Shaping a minibinder against a GntR-type helix-turn-helix domain

The target is an HTH gntR-type domain-containing protein from Bacillota, and the sequence used here may be just one domain of it. The binder is a helical miniprotein of 91 residues. All structures and outcomes below are model predictions, untested by experiment.

Target sequence: MPWEFDNNKPIYLQIMAILKNKIISGEIAPSEKLSSVRDLAQTAGVNPNTMQRALAELERENLVCSNRTSGRYVTDDEELIMNLKNEYAQSYISELVNHLLQFGYTHEQLIHLIKLELEKGETDYVNKIS

Starting binder: MSKIEEAIERFDVRLKAILQKYAQKLKEAKPEDIMDVNDELDQEVNKAFSELFKELEALGAPEEALKEIYKLKQELKFAIADVFLAAEEAQ

Predicted starting complex, target first:
């Protein structure tokens, strides 16, 4: 199934975000060999040059590495990957807090709501019936 | 079926206009801008196909027809990429 893109935003930036999420989640492991540019482009449903630009930018960020004999790989720098994961987590948390403060929630109310949401993930047997 | 054929014909006109516009842009592009022109064309082609797929799905087009159009999209995107690489190398 091809990747889905917002057609009003640069495709290569969206490819970067998709690949970063795959790296953070471990779907693509540290040191894992990437498929060729053309194979990735076919899977994503994009122009190979657009995929190449996205991969070149990931190389500039050190998340993807090239080896002249072995091709492209996800970095083996697990600290770098953890730092990216933490940046993404911080970004999501900041967005959540900003939106909820705009609703008028206090800091204590936000903490309470977050605790309740986390408790759902641990005890998933309670259904809410309206 | 004539509504599906009409949608495809409108898309064909749109796609040809996009390709003509970007063939001219490529011809006029400075070497350093060629890949930016490629990115713009890829975005425009993607948008045109996405809107076609949405319209055909709403019209109930057969799954096989949607698959064939997707295959043509992929073939077109790879052909476009080859044209732009050749233009960049000629610089």
């Amino acid at each position: 199934m091809p990747w889905e893109f917002d057609n009003n935003k640069p495709i290569y930036l969206q490819i970067m975000a998709i690949l970063k999420n795959k790296i953070i989640s471990g779907e693509i492991a540290p040191s894992e060999k990437l498929s060729s540019v053309r194979d990735l482009a076919q899977t994503a449903g994009v122009n190979p040059n657009t995929m190449q630009r996205a991969l070149a930018e990931l190389e500039r960020e050190n998340l993807v590495c090239s080896n002249r004999t072995s091709g492209r790989y996800v970095t083996d720098d697990e600290e770098l990957i953890m730092n990216l994961k933490n940046e993404y987590a911080q970004s999501y948390i900041s967005e959540l807090v900003n939106h909820l403060l705009q609703f008028g929630y206090t800091h204590e109310q936000l903490i309470h709501l977050i605790k309740l949401e986390l408790e759902k993930g641990e005890t998933d047997y309670v259904n809410k019936i309206s | 079926m004539s509504k599906i054929e009409e949608a495809i014909e409108r898309f064909d006109v749109r796609l040809k206009a996009i390709l003509q516009k970007y063939a001219q842009k490529l011809k006029e592009a400075k070497p350093e801008d060629i890949m930016d022109v490629n990115d713009e064309l890829d975005q425009e082609v993607n948008k045109a196909f996405s809107e076609l797929f949405k319209e055909l799905e709403a019209l109930g087009a057969p799954e096989e027809a949607l698959k064939e159009i997707y295959k043509l999209k992929q073939e077109l995107k790879f052909a476009i990429a080859d044209v732009f690489l050749a233009a960049e190398e000629a610089q």

The site takes in the target's stretch from N7 to Y12, a helix carrying R38 and Q42, the G45 to N47 loop, and the next helix from P48 to R53. The binder faces it with its second and third helices. Each design is made from, and compared with, the best design so far.

The first design, D36Q+K73Q, seems to diminish predicted affinity sharply. Binder D36 forms a salt bridge with target R53, while binder K73 only grazes target G45. The variant has no reliable pose. Neutral glutamine cannot supply the charge that pairs with R53, a plausible cost, though the two changes are not tested apart.

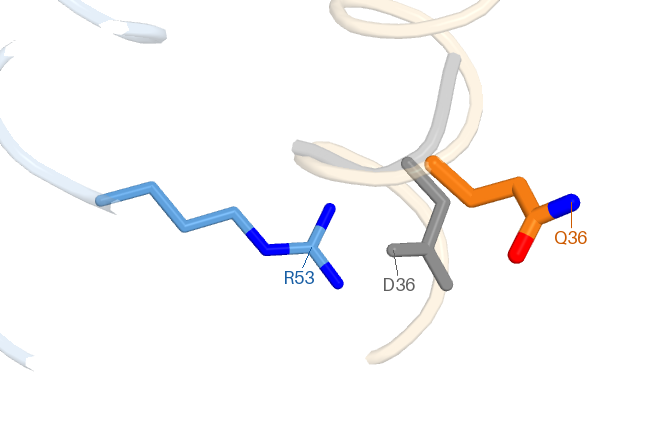
D36Q beside target R53, with the old side chain gray, the new one orange and target residues blue. These views use one predicted model apiece and draw its polar contacts as dashes; the description keeps to bonds found in a majority of the models.

With S50E+D82G, the binder appears in the model to bind less tightly. Binder S50 and D82 only brush target N7 and R38, and the variant cannot be placed with confidence. Such faint contacts explain little, although glycine at 82 may loosen the third helix.

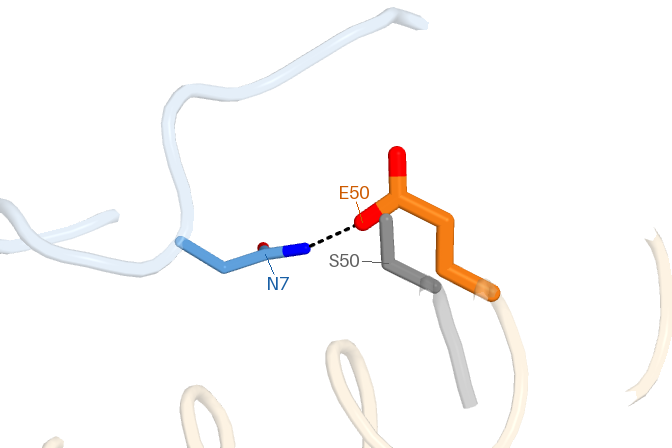
S50E near target N7.

The binder with N38E+Q74R+L85E is predicted to underperform the starting design by a wide margin. Binder N38 hydrogen bonds to target N47 and N49, binder Q74 bonds to the backbone of target Q42, and binder L85 skims N49. No dependable pose remains. Replacing neutral amides with longer, charged groups may upset these close polar fits.

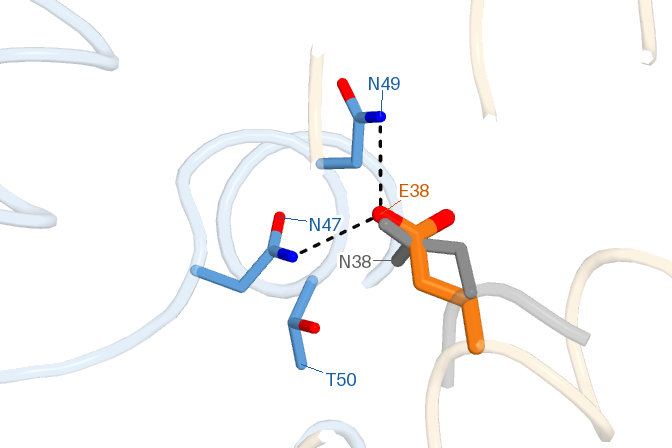
N38E with target N47, N49 and T50.

D42E+K77Y seems to enhance predicted affinity. Binder E42 keeps the aspartate's hydrogen bonds to target T50 and the N47 backbone, and its longer chain now also lies against I11 and T50. Binder Y77 gives up the lysine's bond to the target G45 backbone but rests on N47 as well as V46. Nearby, binder K47 gains a bond to target N8, while binder Q43 loses one to N7. Broader packing around a preserved polar anchor probably helps, though neither change can take sole credit. Both are carried forward.

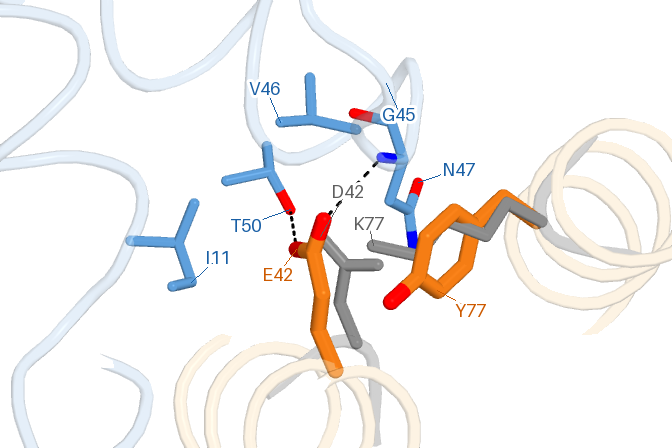
D42E and K77Y with target I11, G45, V46, N47 and T50.

With E42R+Y77V, the binder is expected to bind far less tightly. The model finds no convincing arrangement for the pair. Arginine puts a bulky hydrogen bond donor where binder E42 accepts bonds from target N47 and T50, and valine offers V46 and N47 much less surface than tyrosine.

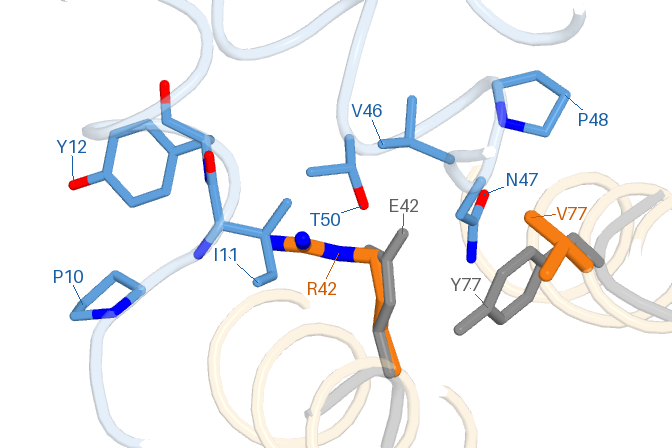
E42R and Y77V, overlaid on the earlier pose, with target I11, V46, N47 and T50.

The binder with K47H+S50A+Y77V falls short of the best design so far in predicted binding. Binder H47 still touches target N7 but loses the lysine's bond to N8, and binder A50 makes no lasting contact. Binder V77 reaches target N47 but no longer V46, so the interface seems thinner in both places. Since a pose survives with Y77V here, E42R is the likelier cause of the previous design's collapse.

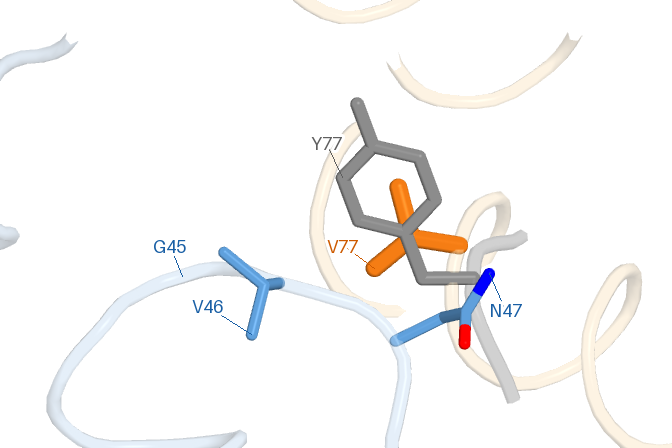
Y77V with target G45, V46 and N47.

E42D+K73D+I80T seems to diminish computed affinity greatly. Binder K73 and I80 sit at the fringe, near target G45 and N47, and the variant has no trustworthy pose. Shortening binder E42 may forfeit its packing on target I11. Yet aspartate holds a pose in the starting design, so the accompanying changes probably matter too.

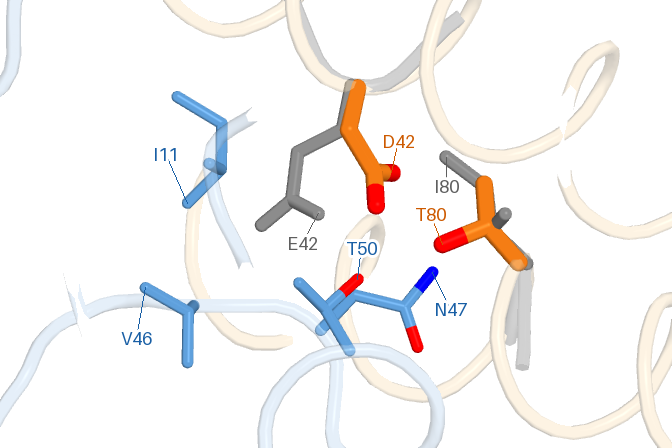
E42D and I80T, overlaid on the earlier pose, with target I11, V46, N47 and T50.

With D39A+Q43V+K47R, the modelled binder appears to bind much less tightly. These changes run along one face of the second helix, where D39 pairs with target R53, Q43 lies on N7 and I11, and K47 bonds to N8. The variant has no settled placement. Losing an acid and an amide while enlarging the basic group may disturb too much of this polar face.

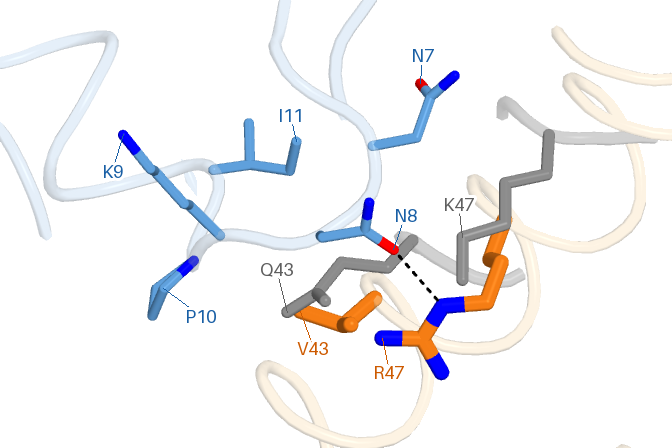
Q43V and K47R beside target residues N7 to I11.

The binder with D36P+E42K+N46Y is predicted to trail the best design so far badly. It gives up the residues that pair with target R53, accept bonds from N47 and T50, and bond to N7, and no clear pose emerges. Proline may also distort the helix, and lysine reverses the charge at binder position 42, so several causes are possible.

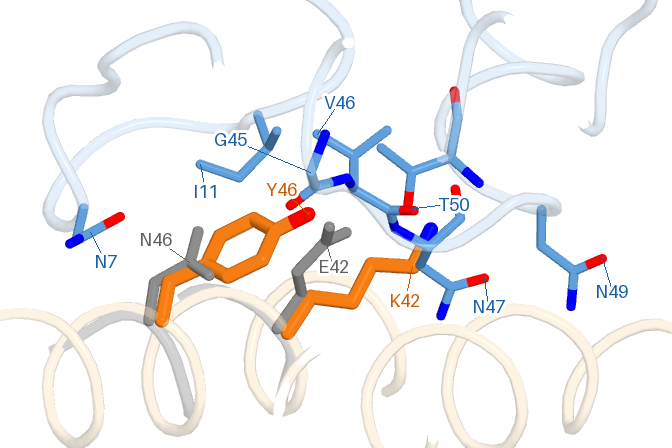
E42K and N46Y, overlaid on the earlier pose, with target N7, I11, N47 and T50.

K67E+A81S+F84Y seems to raise predicted affinity. Binder position 67 stays clear of the target. Binder S81 sits on target P48 as alanine does, though its backbone bond to N49 is lost, and binder Y84 packs on N49, which phenylalanine only brushes. Meanwhile binder D39 leaves target R53 to lie against P10 and I11 and bond to the I11 backbone. The benefit may come from this reseating as much as from any new side chain. All three changes are kept.

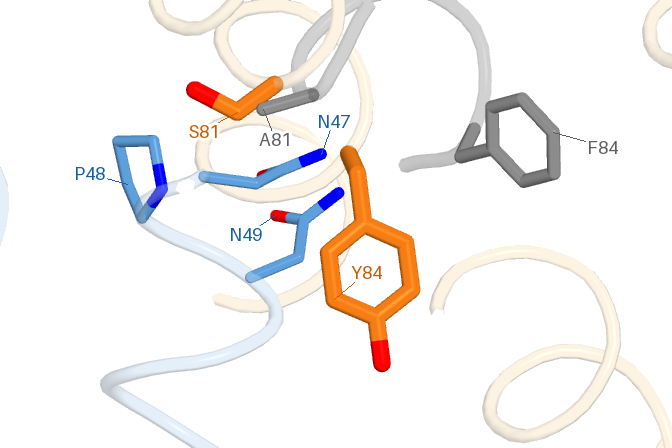
A81S and F84Y with target N47, P48 and N49.

With K30P+N38Q+Y70R, the binder appears to bind more tightly in the model. By this stage binder N38 hardly reaches target N49, and the longer glutamine makes a hydrogen bond to it. Binder P30 lies in a loop away from the target, and R70 gives up the tyrosine's contact with target P2. Binder Q74 shifts its backbone bond from target Q42 to V46. The restored N49 bond is an appealing explanation, but it is not isolated. This becomes the best design so far.

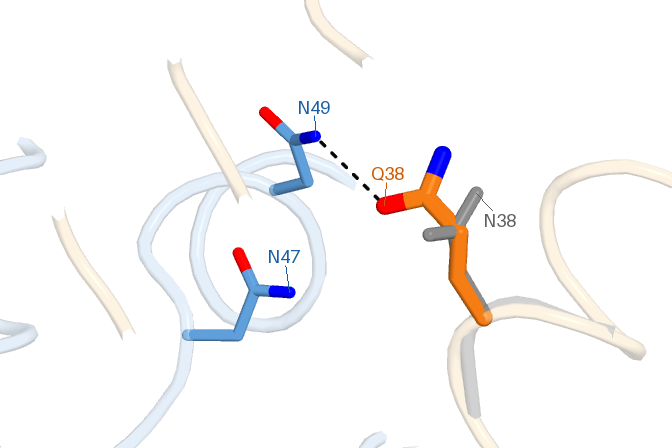
N38Q with target N47 and N49.

The binder with K47V+D82M is expected to underperform the best design so far heavily. Binder D82 has no persistent target contact, whereas binder K47 lies on target N7 and bonds to N8. The variant's pose is uncertain. Valine is short and cannot donate that bond, which makes position 47 the more obvious suspect.

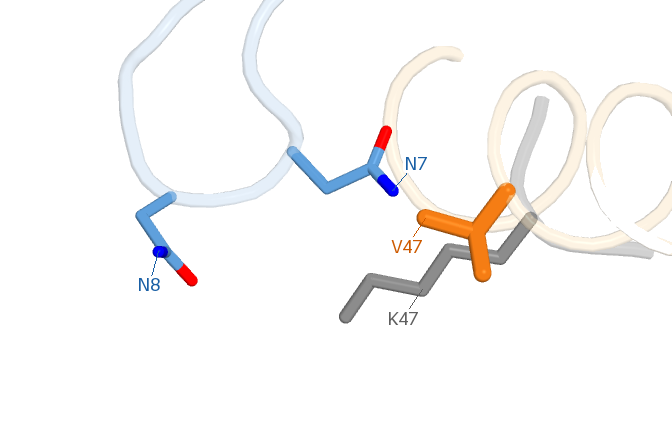
K47V with target N7 and N8.

D39F+E42N+N46Y seems to cut predicted affinity severely. Binder D39 now bonds to the backbone of target I11 and Y12, binder E42 to N47 and T50, and binder N46 to N7. The model cannot place the variant reliably. A carboxylate suits exposed backbone NH groups, which phenylalanine would cover without satisfying, while asparagine at 42 loses both reach and charge.

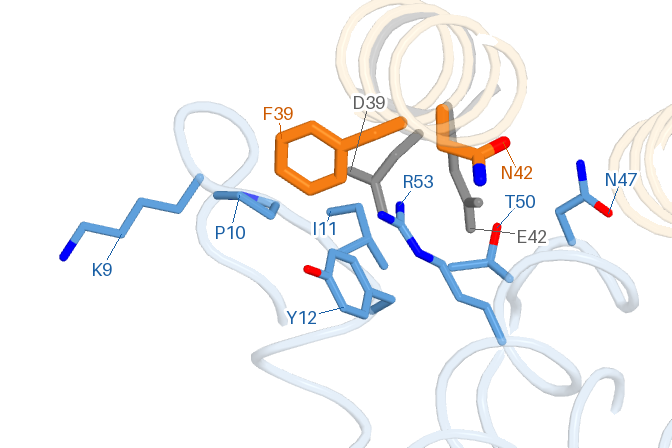
D39F and E42N, overlaid on the earlier pose, with target P10, I11, Y12, N47 and T50.

With D36E+Q43R+F78L, the binder is predicted to bind far less tightly. Binder E36 keeps the charge but loses the salt bridge with target R53, suggesting that geometry matters as well. Binder R43 retains target N7 and I11 but not K9, and binder L78 retains P48 but not R38. Binder D39 also stops packing on P10 and I11. New bonds from binder Q74 and S81 evidently do not compensate.

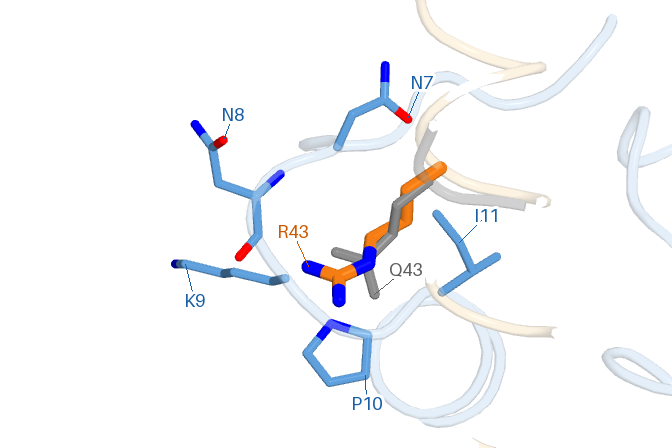
Q43R beside target residues N7 to I11.

The binder with D39N+Y77H+S81G lags far behind the best design so far in computed binding, and it has no secure pose. Asparagine has the shape of binder D39 but should be a weaker partner for the backbone of target I11 and Y12. Histidine offers a smaller ring to target V46 and N47, and glycine removes the side chain resting on P48. Each modest change could contribute.

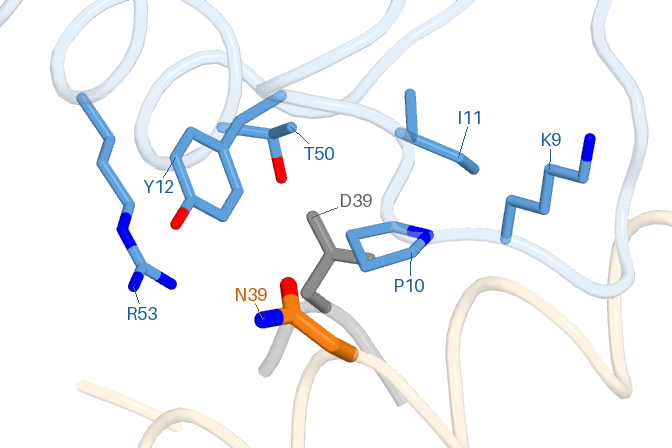
D39N with target P10, I11, Y12 and R53.

D39M+E42H+L85S seems to diminish predicted affinity steeply. Binder L85 is only marginally in touch with target N49, but the other changes remove the acids that bond to the backbone of target I11, Y12 and N47. No well-defined complex results, which fits a need for charged acceptors at these positions.

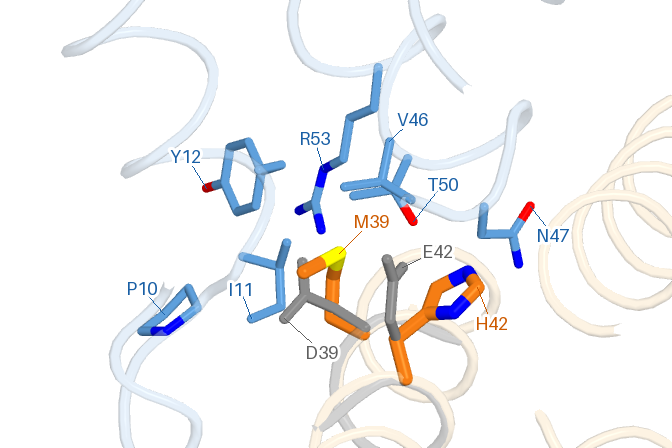
D39M and E42H, overlaid on the earlier pose, with target I11, Y12, N47 and T50.

With K47L+D82E, the binder appears in the model to bind much less tightly. Binder L47 only skims target N7 and loses the N8 bond, while E82, like the aspartate, stays off the target. Binder Q74 loses its bond to target V46, and binder S81 gains one to N49. Every replacement of K47 comes with other changes, but together they suggest that lysine's reach and amino group suit this spot.

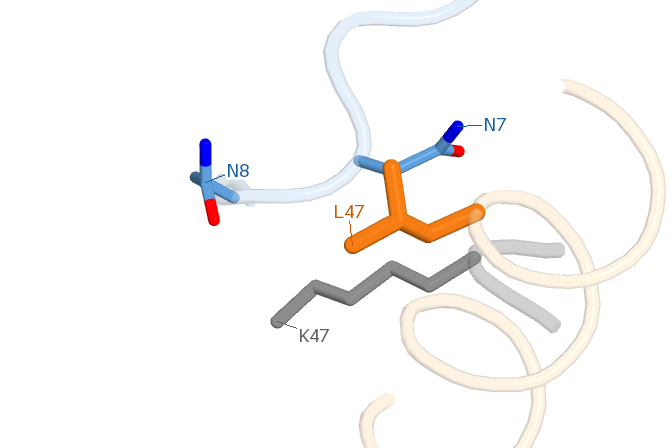
K47L with target N7 and N8.

The binder with N46Q+S81G is predicted to underperform the best design so far by a long way. Binder Q46 keeps contact with target N7 and adds I11 and a bond to the G45 backbone, but binder G81 no longer packs on P48. Binder Q38 loses its N49 bond, and binder D39 swings back toward target R53, giving up P10 and its bond to the I11 backbone. Gains at one residue seem to be outweighed by disruption elsewhere.

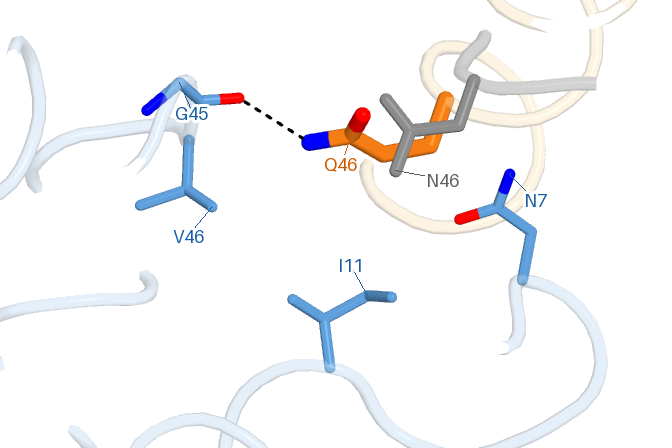
N46Q with target N7, I11, G45 and V46.

The best design overall carries K30P+N38Q+D42E+K67E+Y70R+K77Y+A81S+F84Y. It is predicted to bind far better than the starting design, and its interface is modelled with confidence.

Final binder: MSKIEEAIERFDVRLKAILQKYAQKLKEAPPEDIMDVQDELEQEVNKAFSELFKELEALGAPEEALEEIRKLKQELYFAISDVYLAAEEAQ

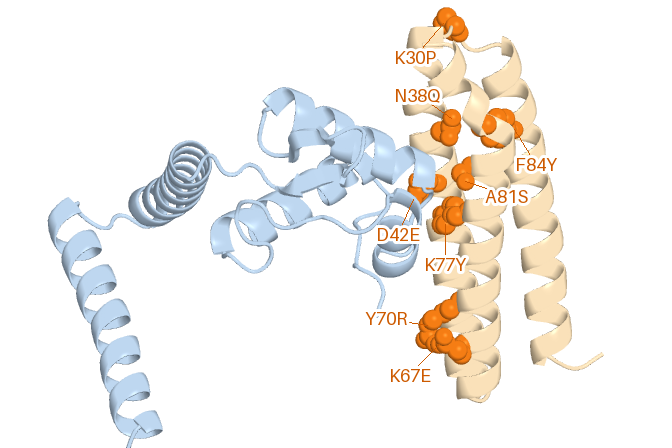
The final complex, with the target pale blue, the binder pale orange and side chains that differ from the start as orange spheres.

For this target, the predictions favor a polar second helix built around acids of the right length. Binder E42 bonds to target T50 and the N47 backbone while packing on I11 and V46. Binder D39 meets the backbone of I11 and Y12, and binder D36 pairs with R53, which binder M35 also touches. Around them, the favored side chains are glutamine at 38 for target N49, and glutamine at 43, asparagine at 46 and lysine at 47 for the N7 to I11 stretch.

On the third helix, the predictions favor binder Q74 against the target V46 backbone, aromatic rings at 77 and 78 to cover V46, N47, P48 and R38, and a small side chain at 81 on P48. They disfavor designs that remove or reverse the key acids, replace K47, shrink those rings or put glycine in this helix. Because every change is tested alongside others, these preferences are inferences, firmest where the same pattern recurs, as at binder positions 39, 42 and 47.